# Substitutions in a nanobody against the plasmid maintenance system killer protein

The target was the plasmid maintenance system killer protein from bacteria, possibly a single domain of it.

Target sequence: MDVTFRTRRLQRNFEKSERAIRQWGKDVARKYITRVTQLHAVPDFQTAGKIRAMKLHRLKGDKQGRWSIHLTGRWRLIVTEGSSEEHVVIEEVSNHYDQ

Starting nanobody, the first template, with residues numbered sequentially along the chain: QVQLQESGGGLEQPGGSLRLSCATSGVISNIVELGWYRQAPGKQRELVATFIGYSLKDYADFVEGRFTISRDNAKNTVYLQMNGLRPEDTAVYYCHAEAFNRPLGGFADYWGQGTQVTVSS

Co-folded model of the target and the binder:
């Protein structure tokens, strides 16, 4: 897919693993980079929805059309559909969605 | 199709060095992991070092800074520089890729044939 980042920090954390490790620790950073790389590799949201390890689903009650992707433990990667079903926007990495 | 070919194995003395190479061929535009595993006789295949995406290098704890993974994207080649070799590093070393397989609609693992590394005691 086409992958874009909401913030420059999210992009740099993907491009430079040491930055991601400093912010989220090794395990979350590994999964973040894995998930973003997988999103680059799949053609669209429909195909991403078939990848069981992602557990891709819409956040319930969300008005912004946000989707959750599993990272590890309580950590989630939050994304939105960009300009098309072939475009994903990386929005947030958070552990708040389990609480 | 993805094909992986290892080279650079051989016999070495303790404390010596080897450089393994893995040439990748075929359509490999969708690789998410590319790296090295090893298998000693009677043991399970274990991670040595891998790239996750472009930026993350993941090393097994037993590497202890002795090995360095690198890649040359222009040559579609990944390398393992092995320094400070020990007898316990004796194994078959396999190149590994995880890539999206369009016919399957999912990710698949691809393995090379392996290259023998032997470190004398």
């Amino acid at each position: 897919m086409d992958v874009t980042f909401r913030t420059r920090r999210l992009q740099r954390n993907f491009e430079k693993s040491e930055r991601a490790i400093r912010q989220w620790g090794k395990d979350v950073a590994r999964k973040y980079i894995t998930r973003v790389t997988q999103l680059h590799a799949v053609p669209d949201f429909q195909t991403a929805g078939k990848i069981r390890a992602m557990k891709l689903h819409r956040l319930k009650g969300d008005k912004q059309g946000r989707w959750s992707i599993h990272l590890t433990g309580r950590w989630r990667l939050i994304v939105t559909e960009g300009s098309s079903e072939e475009h994903v926007v990386i929005e947030e990495v958070s552990n708040h969605y389990d609480q | 199709q993805v094909q992986l070919q290892e080279s650079g194995g051989g016999l070495e003395q303790p404390g010596g060095s080897l450089r393994l190479s893995c040439a990748t061929s075929g359509v490999i535009s969708n690789i998410v992991e590319l790296g090295w595993y090893r298998q000693a006789p009677g043991k399970q295949r274990e991670l040595v070092a891998t790239f996750i995406g472009y930026s993350l290098k993941d090393y097994a704890d037993f590497v202890e800074g002795r090995f360095t993974i690198s890649r040359d994207n222009a040559k579609n080649t990944v390398y393992l520089q092995m320094n400070g070799l020990r007898p316990e590093d004796t194994a078959v070393y396999y190149c590994h890729a995880e890539a999206f397989n369009r016919p399957l609609g999912g990710f698949a693992d691809y393995w090379g044939q392996g290259t023998q590394v032997t470190v004398s005691s």

The structures described here were modelled and the outcomes computed from them, so every statement about binding is a prediction, not a measurement.

## 1. G53L

The first variant carried G53L in CDR2. It scored far below the template, which was retained. Gly53 had made only slight contact with the target's Thr37. With leucine in its place, the model gave no dependable placement of the nanobody, so no new contacts could be read. The likeliest reason is size: glycine has no side chain, and leucine may have been too bulky for the space beside the target helix.

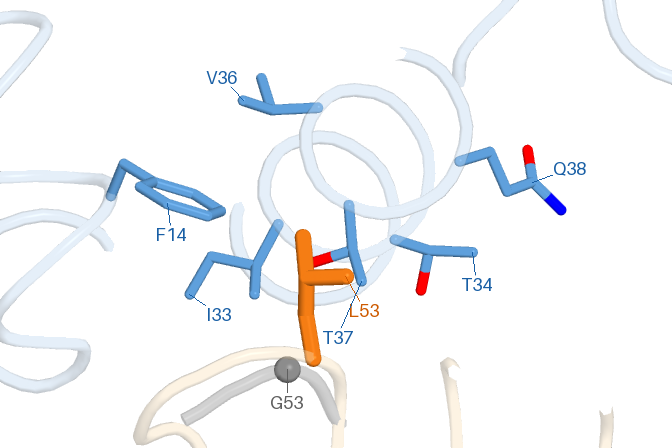
Close-up of G53L laid onto the template's pose, with the old side chain in gray, the new one in orange and target residues including Ile33, Thr34 and Thr37 in blue. Dashes in these pictures mark polar contacts in a single prediction; only those that persist from model to model count as bonds in the text.

## 2. L56F

L56F, also in CDR2, gave far stronger predicted binding and became the new template. Leu56 had packed against the target's Ser17, Arg30 and Ile33. Phe56 kept all three and added Ile21, Lys26 and Ala29, all on the target's helices. The larger aromatic side chain probably covered more of this largely apolar patch.

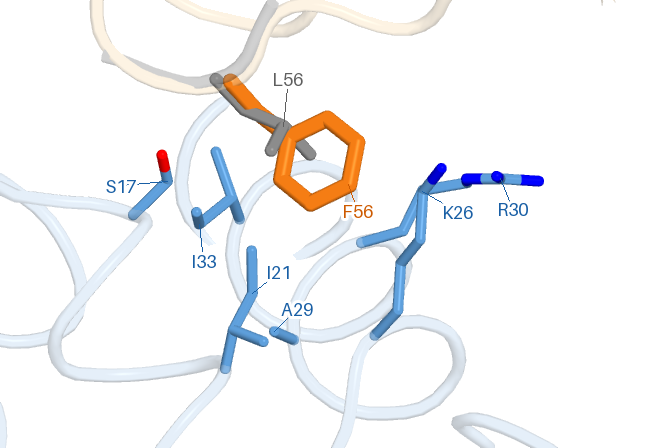
Close-up of L56F with target residues Ser17, Ile21, Lys26, Ala29, Arg30 and Ile33.

## 3. D58E and G105E

This variant combined D58E in CDR2 with G105E in CDR3. Its predicted binding was stronger than the template's, and both substitutions were carried forward. Asp58 had formed a salt bridge with the target's Arg30; Glu58 kept it and also packed against that residue. Gly105 had only grazed Thr47, whereas Glu105 formed a new salt bridge with the target's Lys50. Added charge pairing may explain the gain, but the two contributions were not separated here.

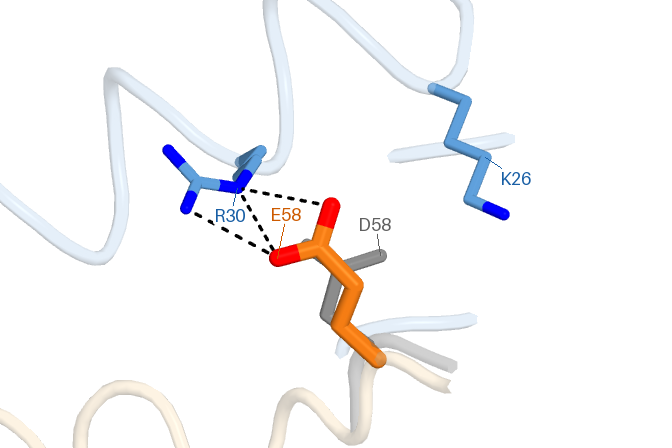
Close-up of D58E with target residues Lys26 and Arg30.

## 4. V32E

V32E, in CDR1, scored far below the template and was not carried forward. Val32 had packed against Thr37 and Gln38 on the target. For Glu32 the model offered no reliable arrangement, leaving its contacts unknown. A plausible inference is that a negative charge was poorly suited to a place where a small apolar side chain had lain against two uncharged residues.

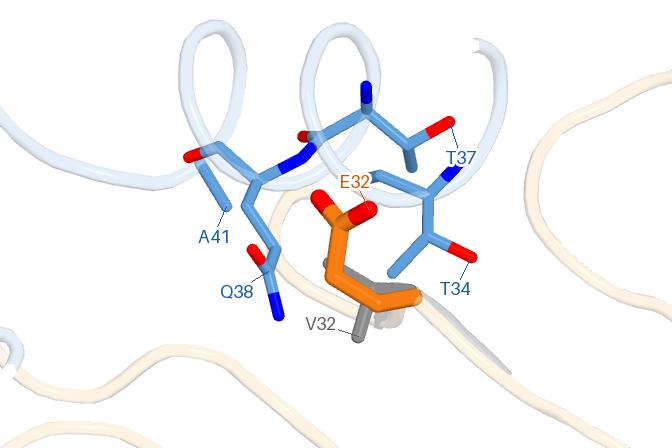
Close-up of V32E laid onto the template's pose, with target residues Thr34, Thr37, Gln38 and Ala41.

## 5. I52L

The next variant, I52L in CDR2, was predicted to bind far more weakly, and the template stood. Ile52 had packed against the target's Arg30, Ile33 and Thr34; Leu52 kept only Arg30. The two side chains are equally apolar and have the same number of atoms, so the difference probably lay in shape, with leucine's branching filling this site less well.

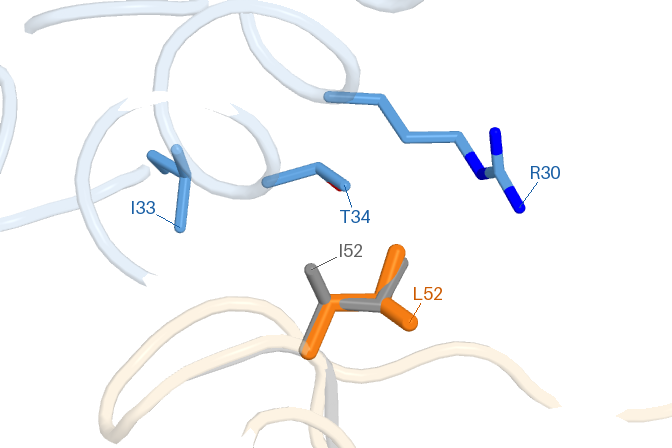
Close-up of I52L with target residues Arg30, Ile33 and Thr34.

## 6. G53D and F56Y

G53D and F56Y were introduced together in CDR2. The pair scored far below the template and was set aside. Gly53 had lightly touched Ile33 and Thr37, while Phe56 had packed against Ser17, Ile21, Lys26, Ala29, Arg30 and Ile33. No trustworthy placement emerged for the variant. Tyrosine's hydroxyl may have been unwelcome in a largely apolar patch, or the new side chain at position 53 may have been at fault; the pair cannot tell these apart.

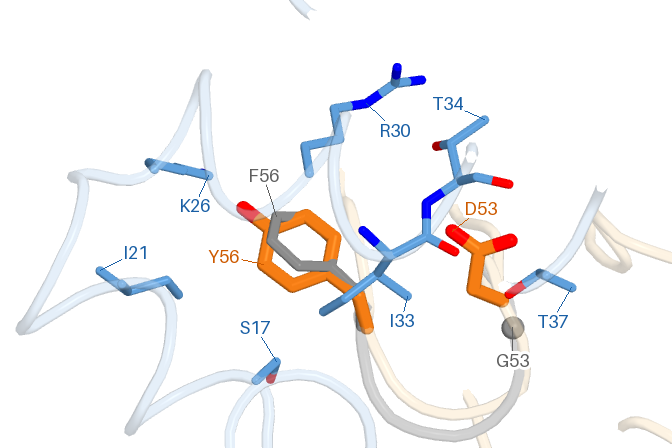
Close-up of F56Y and G53D laid onto the template's pose, with target residues including Ser17, Ile21, Arg30, Ile33 and Thr37.

## 7. Y54I and G106A

Y54I in CDR2 was paired with G106A in CDR3. The variant scored above the template and replaced it. Neither substitution gained a lasting contact of its own: position 54 had none before or after, and position 106 merely brushed the target's Ile51 in both models. Nearby, however, the side chain of Ser55 gained hydrogen bonds to the backbone of Glu15 and Ser17, while Ile52 lost its packing on Ile33. The new hydrogen bonds may have contributed, though neither substitution can be credited alone.

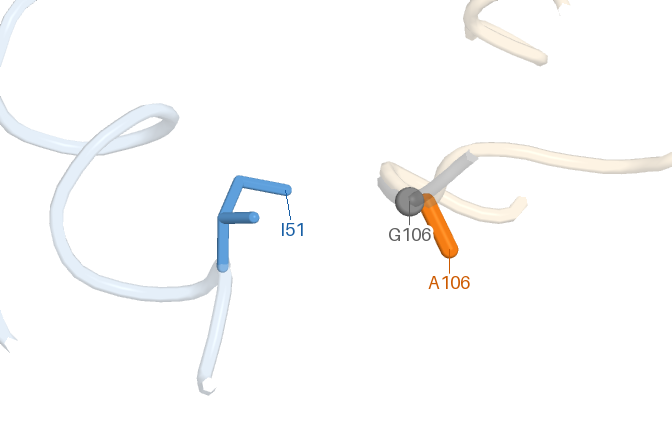
Close-up of G106A with target residue Ile51.

## 8. S55T and A106P

This variant joined S55T in CDR2 to A106P in CDR3. Predicted binding was far weaker, so the template was unchanged. The side chain of Ser55 had hydrogen-bonded to the backbone of Glu15 and Ser17; Thr55 only packed against Glu15. Pro106 gained packing on Lys50, Ile51 and Thr47, but the salt bridge between Glu105 and Lys50 disappeared, as did the packing of Phe56 on Lys26. The lost polar contacts probably outweighed the added packing, although the substitutions were not tested separately.

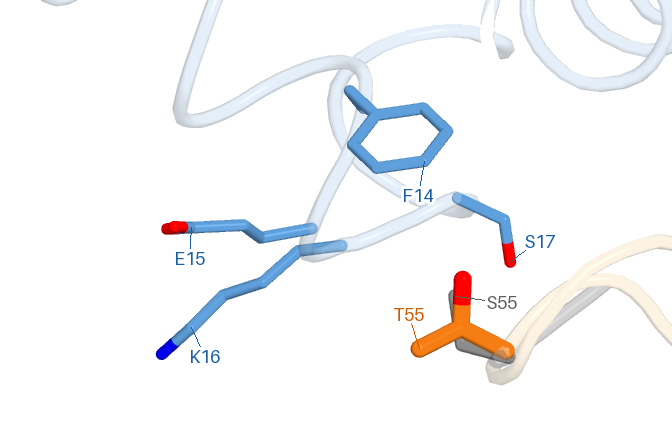
Close-up of S55T with target residues Phe14, Glu15, Lys16 and Ser17.

## 9. F107W

F107W, in CDR3, scored far below the template and was not kept. The contacts do not explain this: Phe107 and Trp107 both packed against the target's Gln38, Ala41, Val42 and Ile51. Tryptophan's greater size may have disturbed the fit in a way that a list of neighbors does not show.

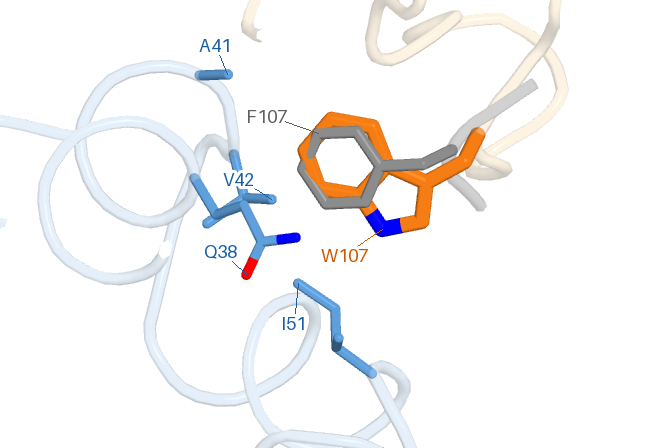
Close-up of F107W with target residues Gln38, Ala41, Val42 and Ile51.

## 10. N30R

N30R, in CDR1, scored level with the template, which was retained. Asn30 had made marginal contact with the target's Ala41, and Arg30 did no more. Elsewhere, the nanobody's Arg102 gained packing on Pro43 of the target. The new positive charge found no acidic partner in the model, which may be why it brought no advantage.

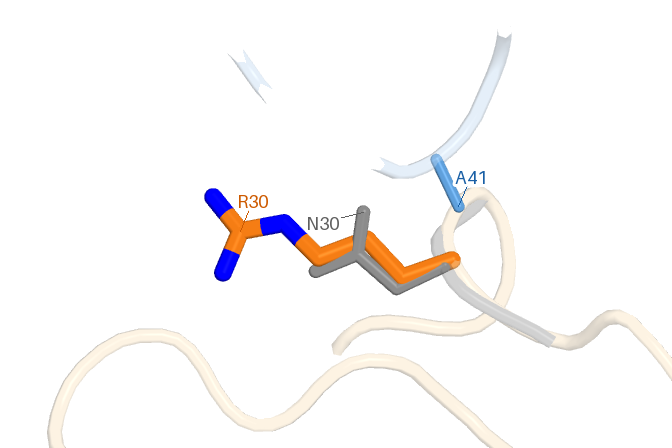
Close-up of N30R with target residue Ala41.

## 11. R102G

R102G, in CDR3, lowered predicted binding, and the template stayed in place. Arg102 had touched the target's Ala41 and Pro43 only lightly, yet Gly102 reached nothing. The likely cause is simply the loss of a long side chain that had covered some of the surface near Pro43.

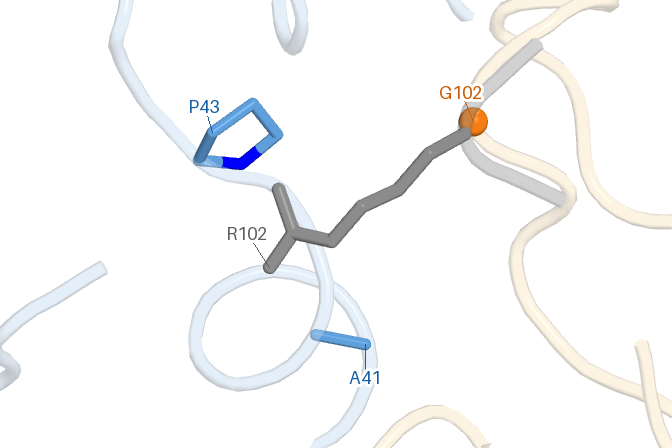
Close-up of R102G with target residues Ala41 and Pro43.

## 12. N30S, E33T and E98Q

Three substitutions were made at once: N30S and E33T in CDR1, and E98Q in CDR3. The variant was predicted to bind more strongly and became the template. The direct contacts changed little. Ser30 still only grazed Ala41, Thr33 lost a faint contact with the target's Arg30, and position 98 stayed clear of the target. Elsewhere, Ile54 now packed against Glu15 and Arg102 against Pro43. These additions may have helped, but the contacts do not show which substitution mattered.

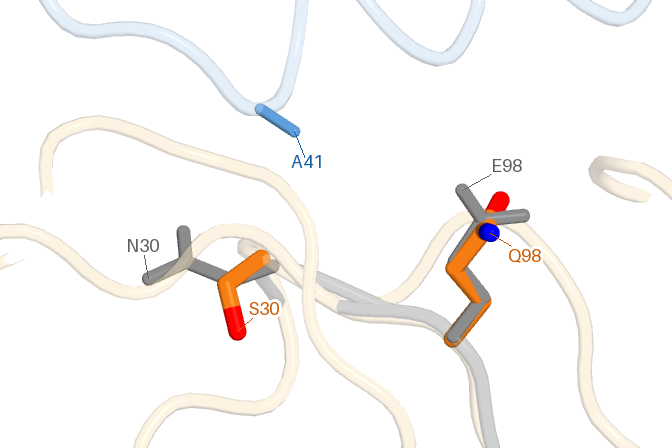
Close-up of N30S and E98Q with target residue Ala41.

## 13. P103R

P103R, in CDR3, left predicted binding essentially unchanged, and the substitution was not adopted. Neither Pro103 nor Arg103 had a steady contact with the target. That absence probably accounts for the neutral result, even though the swap introduced both length and charge.

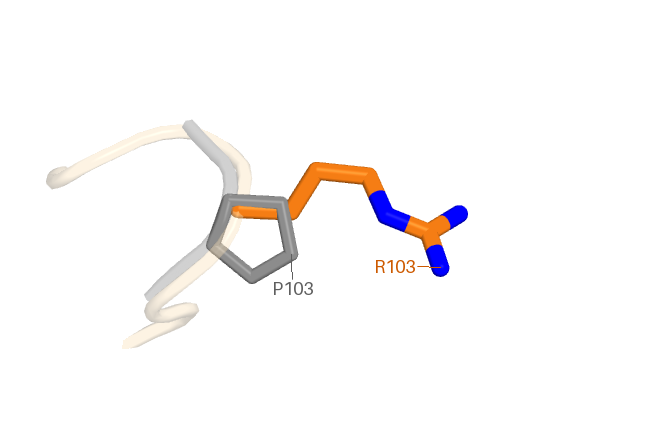
Close-up of P103R, where no target residue lies close enough to be drawn.

## 14. I54K and A106V

I54K in CDR2 and A106V in CDR3 were tested together. The variant matched the template without displacing it. Ile54 had packed against the target's Glu15, but Lys54 made no steady contact and formed no salt bridge with that acid. Val106 lost the faint touch on Ile51. The side chain of Ser55 also gave up its hydrogen bonds to the backbone of Glu15 and Ser17, while Ile52 regained Ile33. That gain may have offset some of the losses, but the contacts alone do not settle why the scores were so close.

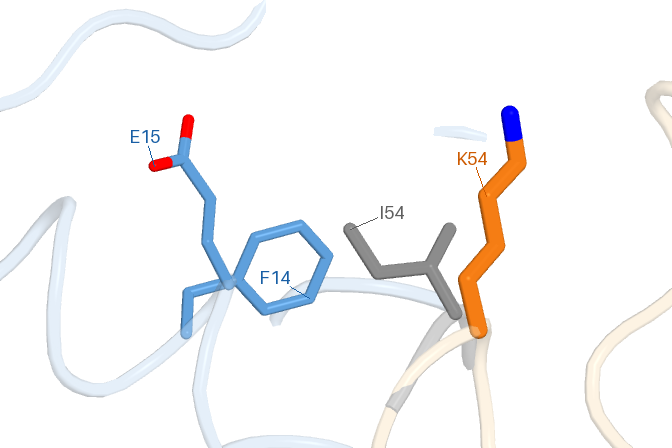
Close-up of I54K with target residues Phe14 and Glu15.

## 15. S29Q, I52F and G53R

This variant combined S29Q in CDR1 with I52F and G53R in CDR2. It fell far below the template and was discarded. Ser29 had lightly touched His40 and Ala41; Gln29 had no steady contact. Ile52 had packed against Arg30 and Thr34, whereas Phe52 packed against Ile33 instead. Arg53 only skimmed Thr37, His40 and Ala41. Ile54 lost Glu15, and Ser55 lost both its backbone and side-chain hydrogen bonds to Ser17. Extra bulk at positions 52 and 53 may have shifted CDR2, but the three effects remain entangled.

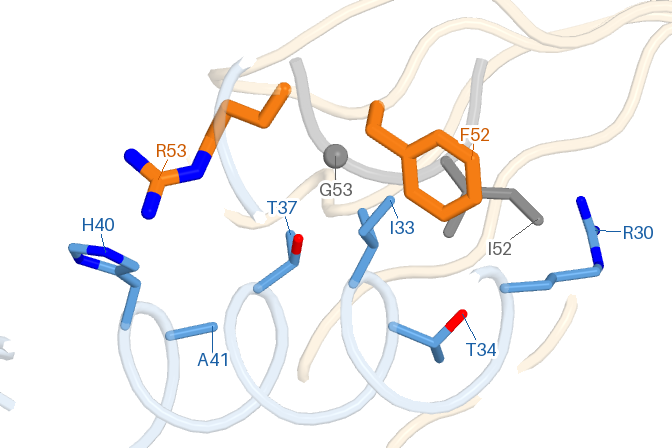
Close-up of I52F and G53R with target residues including Arg30, Ile33, Thr34, Thr37 and Ala41.

## 16. S30L

S30L, in CDR1, scored about the same as the template, and Ser30 was retained. Both side chains only grazed Ala41. The packing of Ile54 on Glu15 and of Arg102 on Pro43 vanished from the model, yet the score hardly moved. Position 30 probably lay too far toward the edge of the interface for an apolar side chain to gain much there.

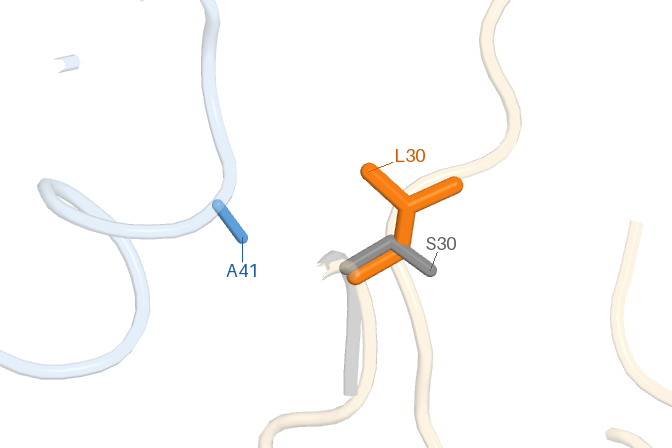
Close-up of S30L with target residue Ala41.

## 17. F100L, R102G and F107Y

Three CDR3 substitutions were combined: F100L, R102G and F107Y. Predicted binding was far weaker, and none was carried forward. Phe100 had packed against Ala41, Val42, Pro43 and Thr47; Leu100 touched Gln38 and Ile51 instead. Gly102 lost Pro43. Tyr107 exchanged the packing of Phe107 on Gln38, Ala41, Val42 and Ile51 for a hydrogen bond to Gln38. Ser55 lost its side-chain hydrogen bonds to the backbone of Glu15 and Ser17, and Glu105 its salt bridge with Lys50, though Ile54 gained Phe14. Reduced apolar packing is a likely cause, with the shares unresolved.

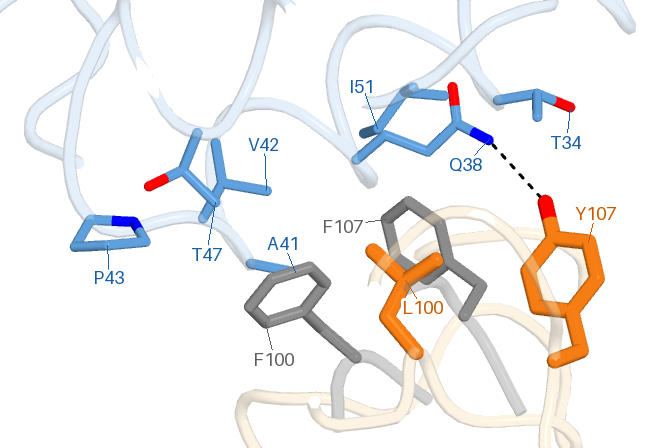
Close-up of F100L and F107Y with target residues including Gln38, Ala41, Val42, Pro43, Thr47 and Ile51.

## 18. E58D

E58D, in CDR2, was predicted to bind about as well as the template, which kept Glu58. Glu58 had formed a salt bridge with the target's Arg30; Asp58 paired with both Arg30 and Lys26. Ile52 gained Ile33, while Ile54 lost Glu15. Both acids carry the same charge, which probably explains why either was accepted.

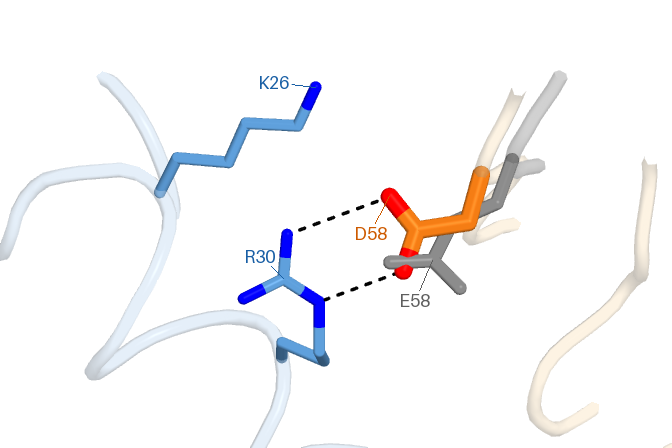
Close-up of E58D with target residues Lys26 and Arg30.

## The final design

The best design was the template established by N30S, E33T and E98Q, which also carried L56F, D58E, G105E, Y54I and G106A. Its predicted binding was far stronger than that of the starting nanobody.

Final sequence: QVQLQESGGGLEQPGGSLRLSCATSGVISSIVTLGWYRQAPGKQRELVATFIGISFKEYADFVEGRFTISRDNAKNTVYLQMNGLRPEDTAVYYCHAQAFNRPLEAFADYWGQGTQVTVSS

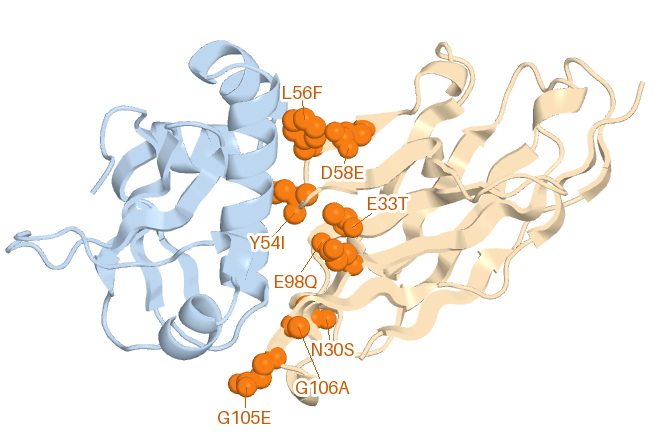
The whole final complex, with the target in pale blue, the nanobody in pale orange and the side chains that differ from the start as orange spheres.

## What this target wants from a binder

The predictions favored apolar side chains of a specific shape against the target's helices. Phenylalanine at position 56 had the clearest support, covering the patch from Ser17 to Ile33. Isoleucine suited position 52, where leucine alone was costly, and valine suited position 32, where glutamate was. In CDR3, Phe107 should be kept: tryptophan alone was much worse, and tyrosine failed in a combination. Phe100 also appeared valuable, but was tested only alongside other changes.

Around this core, the target's basic residues favored acids. Either aspartate or glutamate served at position 58, facing Arg30. Glu105 paired with Lys50 and probably helped, although it arrived together with D58E. Arg102 was worth keeping near Pro43, and Ser55 seemed useful for its hydrogen bonds to the target's backbone, though its replacement was never tested alone.

Position 53 was best left as glycine: leucine alone was highly unfavorable, and aspartate and arginine appeared only in combinations that failed. Positions 30 and 103 tolerated varied side chains with little effect, so they offered less to gain. The predictions therefore advise against adding bulk at position 53, placing a negative charge at position 32, or reshaping the apolar contacts at positions 52 and 107.